The target is the type I restriction enzyme R protein N terminus (HSDR_N): MPNDIGILQEMIKDSAKIPDKKQVTLIESKDPKNRKVTISGLPDDAIVIKADEFTPLDTVFECSKGECKCADFIIVANTGKKRVIIYIEMKAAKESEKQIIQQLNGARCFMSYCREIGKSFWQSRDFLTRYQERFVKIIPASIPKKPTRPSEQMGDHDKPDKMLKINTTKNGRLAFNQLAGKPR

The starting design is a 65-residue minibinder: SEEEEREREELRENIRVLEEQLARLLEEARRQAGEGDLEDAIITLKIAIVVANVLAWTIRELAEV

In silico complex, binder last:
């Protein structure tokens, strides 16, 4: 039986994953400027999901509450000392805080569905049960804004409305440990 | 072992990026203070402290591999 990330690697199509293990470049699919963020220092035991490839469910749901929205990316990683699911929205210039919270919630719903698939079809009783969730908004340097306040970069960020708000530098680079948080 | 060497490499890559960010934050705080944007400079320095804390515990992790 593969471990939890191995199960996700079997479950998720290659077209919905970013395969580079050591560093990954995230590009917002709807951004005509191709804004990029490079996350360096990912552990080997990780998967990066292009969550915006999860097609909106508007053929089934009314979508009146934002339930058809999804965040851009999900990173699931095991560092040996911490098991974390990181939900990532790359802020567009015109997105509101409410819209970003809805997108992060949508990605959490997608992962909840994956948890049930792993239990039911891989017979993995404890699939992803030991993973802590972190919610992240990445603010590219190209968006003119006041700097992120320090309080917005402290805490566990384990709910969409308590998301980590982090600016990139001009070179668009972040360290994985900034997103993953302190091991316990 | 091979896995320990990979973990060290991953942690060193985190450290390089965090050091670069810390340096850029310090440069920005100096620029803000020089332009008279003193409240912004203080905020930038407090963010630098957050990055330095991530760097410190990343270095601790490297030491423990």
């Amino acid at each position: 039986m593969p471990n939890d990330i191995g199960i996700l690697q079997e479950m998720i199509k290659d077209s919905a994953k970013i395969p580079d293990k050591k560093q990954v470049t995230l590009i917002e699919s709807k951004d005509p400027k191709n804004r990029k963020v490079t996350i360096s220092g990912l552990p080997d035991d990780a998967i990066v999901i292009k969550a915006d490839e999860f097609t909106p469910l508007d053929t089934v749901f009314e979508c009146s509450k934002g339930e058809c929205k999804c965040a851009d990316f999900i990173i699931v990683a095991n560092t040996g000392k911490k098991r974390v699911i990181i939900y990532i929205e790359m802020k567009a210039a015109k997105e509101s805080e409410k819209q970003i919270i809805q997108q992060l919630n949508g990605a959490r719903c997608f992962m909840s569905y994956c948890r049930e698939i792993g239990k039911s079809f891989w017979q993995s009783r404890d699939f992803l049960t030991r993973y802590q969730e972190r919610f992240v908004k990445i603010i590219p340097a190209s968006i003119p804004k006041k700097p992120t306040r320090p309080s917005e970069q402290m805490g566990d960020h384990d709910k969409p409305d308590k998301m980590l708000k982090i600016n990139t530098t001009k070179n668009g680079r972040l360290a994985f440990n900034q997103l993953a948080g302190k091991p316990r | 072992s091979e896995e320990e060497e990979r973990e060290r490499e991953e942690l060193r890559e985190n450290i390089r990026v965090l050091e670069e960010q810390l340096a850029r934050l310090l440069e920005e705080a100096r620029r803000q203070a020089g332009e008279g944007d003193l409240e912004d400079a203080i905020i930038t320095l407090k963010i630098a402290i957050v990055v330095a804390n991530v760097l410190a515990w990343t270095i601790r992790e490297l030491a423990e591999v």

Each swap's effect is inferred from a modelled interface, so structures and outcomes alike are computed rather than measured.

The first mutant carries E7D and E20N in the binder's first helix, where Glu7 grazes target Thr79 and Glu20 hydrogen-bonds to target Asn171. Given these swaps, the model would expect essentially unaltered binding. Neither shorter side chain keeps a steady contact, which suggests that the old contacts contribute little. The starting design remains the parent, the sequence on which new swaps are made.

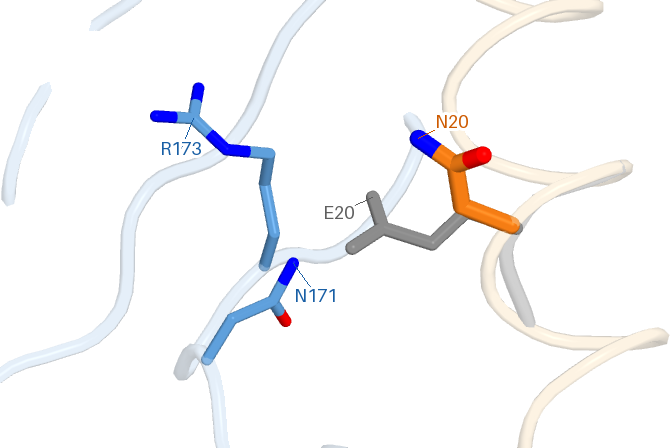
E20N near target Asn171 and Arg173, with the old side chain gray, the new one orange and target residues blue. Only one of the repeated predictions is pictured each time, with dashes for its possible hydrogen bonds; some don't hold up in repeat predictions, and the text doesn't count them.

The next mutant combines N14T and E20D. Binder Asn14 hydrogen-bonds to the target backbone at Gly41, Phe176 and Asn177 and rests against Ala175 and Asn177, while Glu20 bonds to target Asn171. Once both swaps are in the sequence, predicted affinity is far lower. The model cannot place this mutant reliably. Threonine lacks the amide that makes those backbone bonds, a plausible cause, although the two swaps are not separated here.

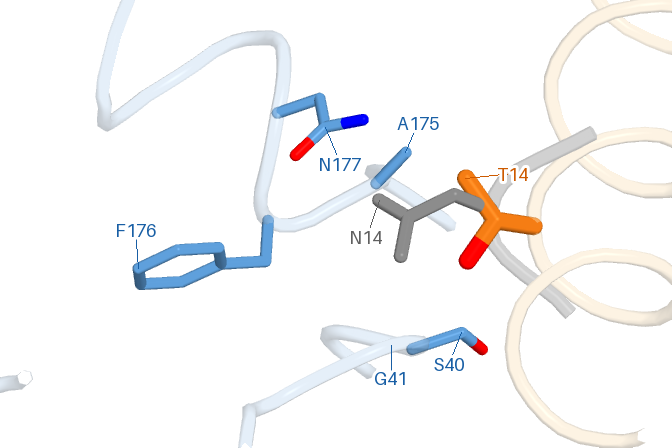
N14T among target Gly41, Ala175, Phe176 and Asn177.

E20Y replaces the same glutamate at target Asn171, while K46R replaces a second-helix lysine lying against target Pro150. Per the model, the pair probably boosts affinity for the target. Tyr20 packs against target Asn171, and Arg46 keeps the proline contact despite approaching the like charge of target Arg149. The broad aromatic ring may offer better packing, but either swap could be responsible. Both pass into the new parent.

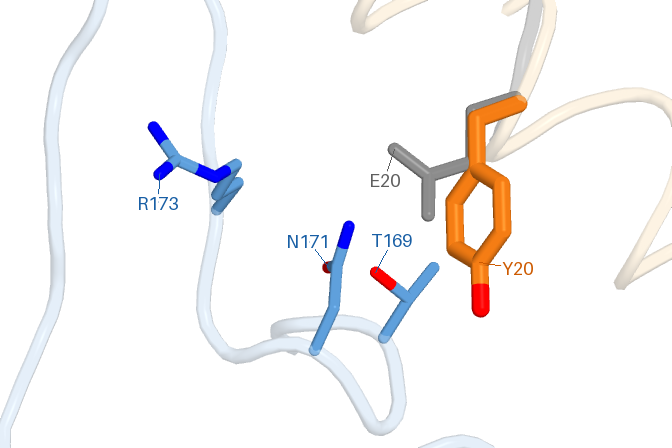
E20Y beside target Thr169, Asn171 and Arg173.

I43Q and V54Q alter the second helix, where Ile43 meets target Pro147 and Val54 meets target Asn177 and Gln178. Taken together, they appear to disfavor predicted binding strongly. No dependable arrangement of the complex emerges. Both swaps replace a compact hydrophobic group with a flexible polar one, which probably fits less snugly and costs more to remove from water.

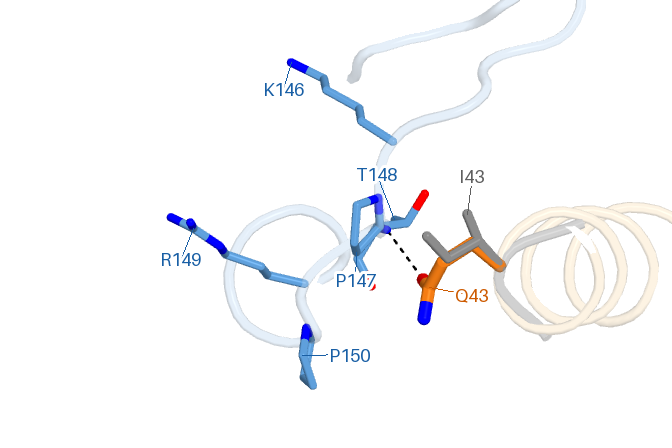
I43Q alongside the target stretch from Lys146 to Pro150.

E9F and E61L act near opposite ends of the binder sequence. Glu9 brushes target Lys22, while Glu61 hydrogen-bonds to target Asn177, touches Pro183 and makes a backbone hydrogen bond with Lys81. The prediction flags this mutant as probably indistinguishable from the parent. Phe9 lies on target Lys22, and Leu61 on target Lys81 and Pro183. Nonpolar contact with the lysines' long side chains may offset the lost hydrogen bonds. Neither swap is kept.

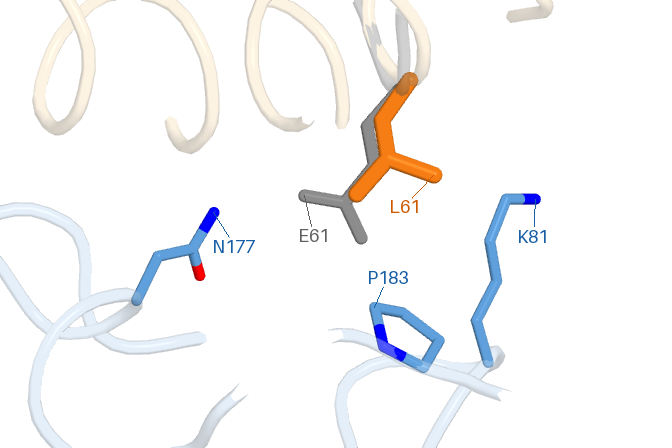
E61L with target Lys81, Asn177 and Pro183.

N14T now appears with T44F. Binder Asn14 holds the target backbone at Gly41, Phe176 and Asn177, whereas Thr44 in the second helix has no lasting target contact. Given this pair, the model would expect greatly diminished binding. The binder's position becomes uncertain, as in the earlier N14T mutant. Suspicion falls on the shared swap, though a bulky Phe44 could do harm of its own.

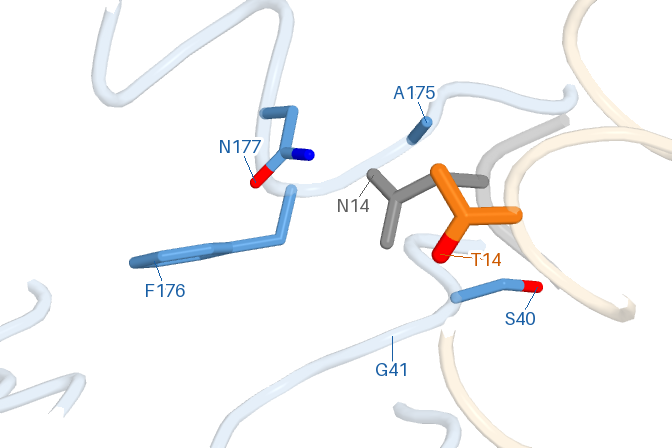
N14T facing target Ser40, Gly41 and Ala175 through Asn177.

L11H and E13H put histidines into the first helix, where Leu11 lightly touches target Asn177 and Glu13 skims target Gly41. Once they are in the sequence, computed affinity falls sharply. His11 finds no steady partner, and His13 leans on target Lys22. Binder Arg6 stops packing against target Asp44, and binder Glu61 gives up target Asn177 and Pro183 while gaining a salt bridge to Lys81. Such scattered changes suggest that the whole binder sits differently.

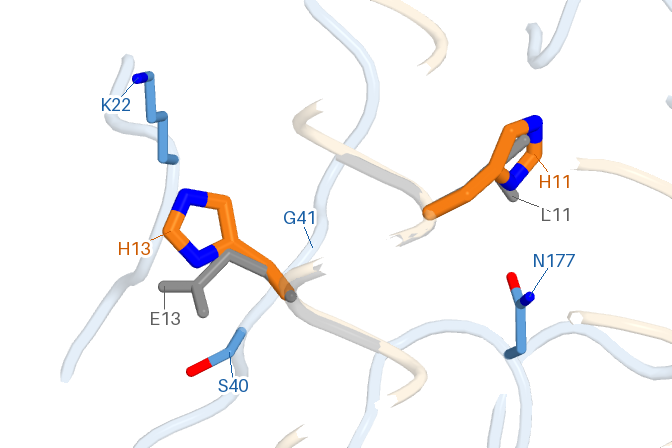
L11H and E13H near target Lys22, Ser40, Gly41 and Asn177.

L18F enlarges a first-helix leucine that nestles against target Ala175 and Gln178. Per the model, this swap probably lowers affinity a great deal. The mutant has no trustworthy docked structure from which to read contacts. A reasonable inference is that the space accommodates leucine but is too tight for a rigid phenyl ring.

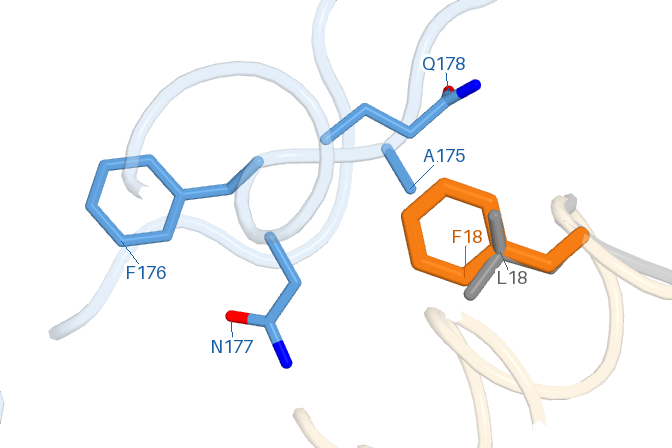
L18F laid onto the parent's pose, beside target Ala175 through Gln178.

E13Y changes only the binder glutamate that skims target Gly41. Taken on its own, it appears to disfavor binding in the model. Tyr13 reaches target Lys22 and Ser40, and binder Tyr20 gains target Thr169, but binder Ile43 leaves target Pro147. A ring here may buy local contact at the expense of the second helix's fit, a reading also compatible with the His13 mutant.

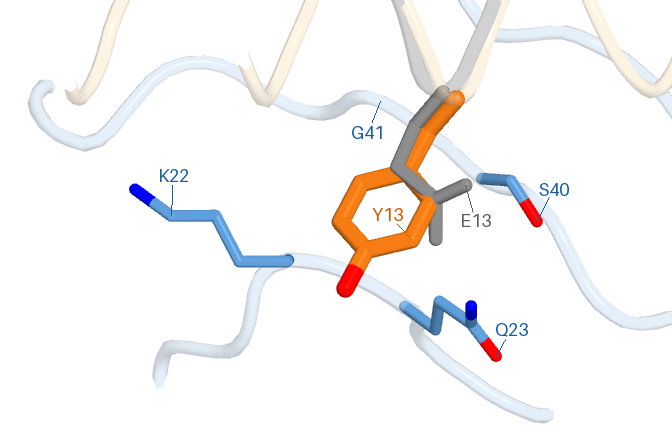
E13Y near target Lys22, Gln23, Ser40 and Gly41.

R24E reverses the charge of a first-helix arginine in marginal contact with target Lys170. The model flags it as probably tighter than the parent. Glu24 packs against target Thr169 and Lys170 and hydrogen-bonds to the latter's backbone. Binder Tyr20 shifts from target Asn171 to Thr169, and binder Gln21 moves its hydrogen bond from the target backbone at Arg173 to that at Asn167. A negative side chain probably suits this lysine-bearing loop better than a positive one. R24E joins the parent.

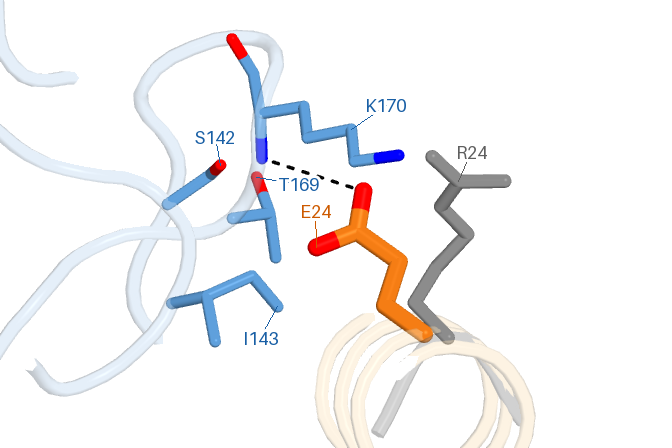
R24E with target Ser142, Ile143, Thr169 and Lys170.

Q21S shortens binder Gln21, which touches target Thr169 and hydrogen-bonds to Gln178 and the Asn167 backbone. Given Q21S, the model would expect about the same binding. Ser21 only just reaches target Thr169, and binder Glu61 loses its bond to target Asn177. The glutamine's bonds may be worth little more than those it would make with water. The parent keeps Gln21.

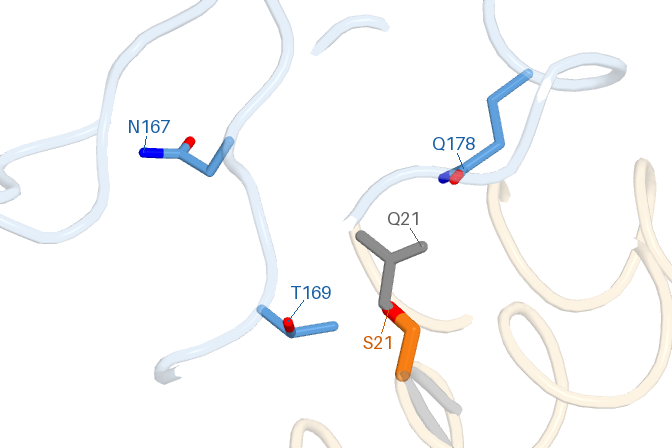
Q21S near target Asn167, Thr169 and Gln178.

T58E replaces a second-helix threonine that hydrogen-bonds to target Asn177. Once it is in the sequence, affinity is predicted to be much lower. Glu58 still bonds to that asparagine, but the first helix's contacts rearrange. Binder Glu13 and Gln21 engage target Arg173 and binder Asn14 bonds to target Ser40, while binder Arg6 and Glu10 lose packing along target Leu42 to Asp44. The longer, charged side chain may preserve its bond only by displacing the binder.

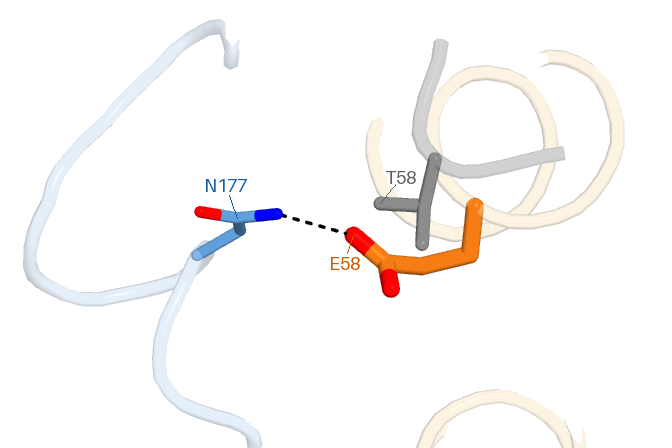
T58E beside target Asn177.

N14I is a single swap at the binder asparagine that bonds to the target backbone at Gly41, Phe176 and Asn177. Per the model, it probably lowers affinity severely. The binder again has no well-defined placement, and here position 14 alone accounts for it. Isoleucine and threonine both branch close to the backbone and lack an amide, so neither is likely to reproduce asparagine's bridge between two target segments.

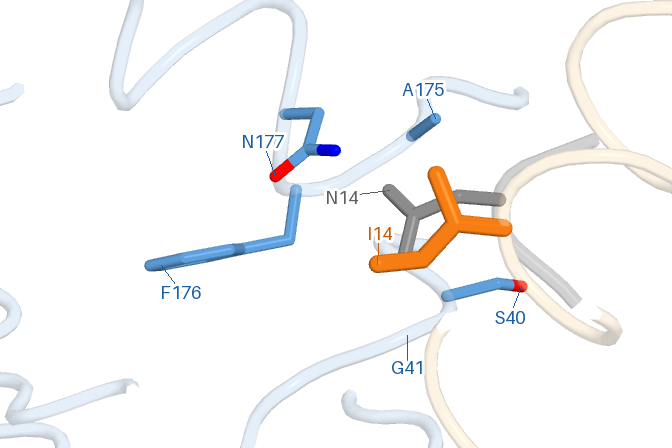
N14I among target Ser40, Gly41, Ala175, Phe176 and Asn177.

E10I replaces a first-helix glutamate that lies against target Leu42 and Pro43 and hydrogen-bonds to the Asp44 backbone. Taken on its own, the swap appears to favor predicted binding. Ile10 settles on target Gly41 and Pro43, while binder Val17 loses contact with target Arg173. Isoleucine offers the proline a hydrophobic surface and removes a negative charge near target Asp44, which together plausibly outweigh the lost bond. E10I enters the parent.

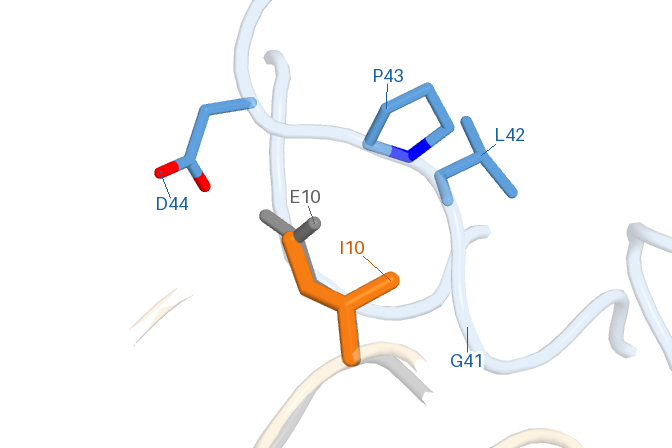
E10I against the target loop from Gly41 to Asp44.

W57F trims a second-helix tryptophan that covers target Asn177, Gly181, Lys182 and Pro183. The mutant is flagged as probably level with the parent in computed affinity. Phe57 retains these neighbors and adds target Met154, and binder Val17 regains target Arg173. The smaller aromatic ring seems sufficient for this patch, but with no clear gain the parent keeps Trp57.

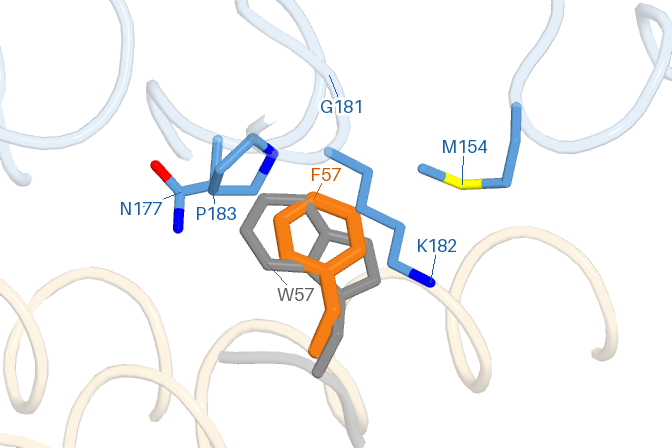
W57F with target Met154, Asn177 and Gly181 through Pro183.

L18Q puts a polar side chain in place of the binder leucine on target Ala175 and Gln178. Given L18Q, the model would expect diminished binding. Gln18 touches the same residues, binder Val50 gains target Gln153, and binder Val51 gains a backbone hydrogen bond with target Gln178. However, binder Gln21 loses its bond to that glutamine, and binder Trp57 leaves target Asn177. Read alongside L18F, this suggests that the site selects for both moderate size and nonpolar character.

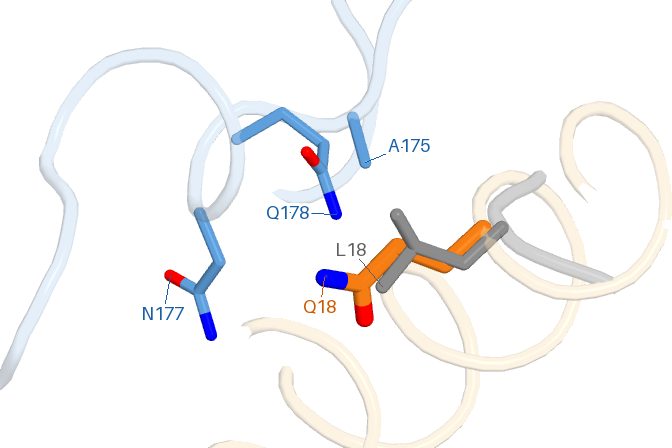
L18Q facing target Ala175, Asn177 and Gln178.

Q21I replaces the binder glutamine that now rests on target Thr169 and hydrogen-bonds to Gln178. Once it is in the sequence, expected affinity is roughly unchanged. Ile21 packs against target Arg173 and Leu174. Binder Tyr20 gains target Asn171 and Arg173, and binder Glu24 bonds to target Thr169, but binder Ile10, Asn14 and Val17 each lose some packing. Gains and losses appear to cancel, and the swap is not kept.

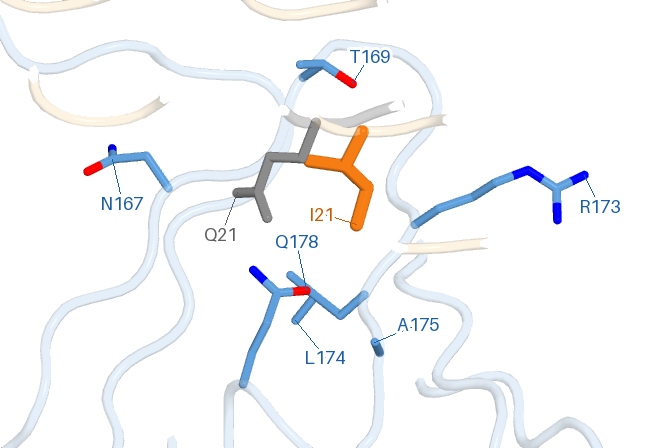
Q21I near target Thr169, Arg173, Leu174 and Gln178.

The best design of the series carries E10I, E20Y, R24E and K46R, and is predicted to bind far better than the start, with a confidently modelled interface: SEEEEREREILRENIRVLEYQLAELLEEARRQAGEGDLEDAIITLRIAIVVANVLAWTIRELAEV

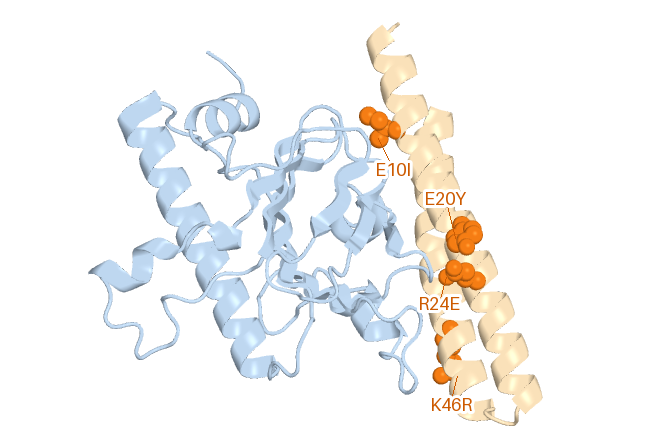
The final complex, with the target pale blue, the binder pale orange and the side chains that differ from the start as orange spheres.

The predictions favor a binder centered on target Ala175 through Gln178 and the nearby Gly41. The clearest preferences are the amide of binder Asn14 for bonding to the target backbone, a medium-sized aliphatic Leu18, and a small polar Thr58 beside target Asn177. Hydrophobic Ile43 and Val54 also seem worth keeping, although they are tested only together.

Around this center, the model favors a hydrophobic residue at binder position 10 against target Pro43 and an acidic one at position 24 beside target Lys170. Binder Tyr20 and Arg46 are favored as a pair. Position 57 accepts tryptophan or phenylalanine, position 21 accepts glutamine, serine or isoleucine, and positions 7, 9 and 61 tolerate the paired swaps tried.

The predictions argue against threonine or isoleucine at binder position 14, an aromatic or polar residue at 18, glutamate at 58, tyrosine at 13, and paired histidines at 11 and 13. Several of these keep or add local contacts while costing contacts elsewhere, so the favored side chain is one that suits its own patch and leaves both helices seated.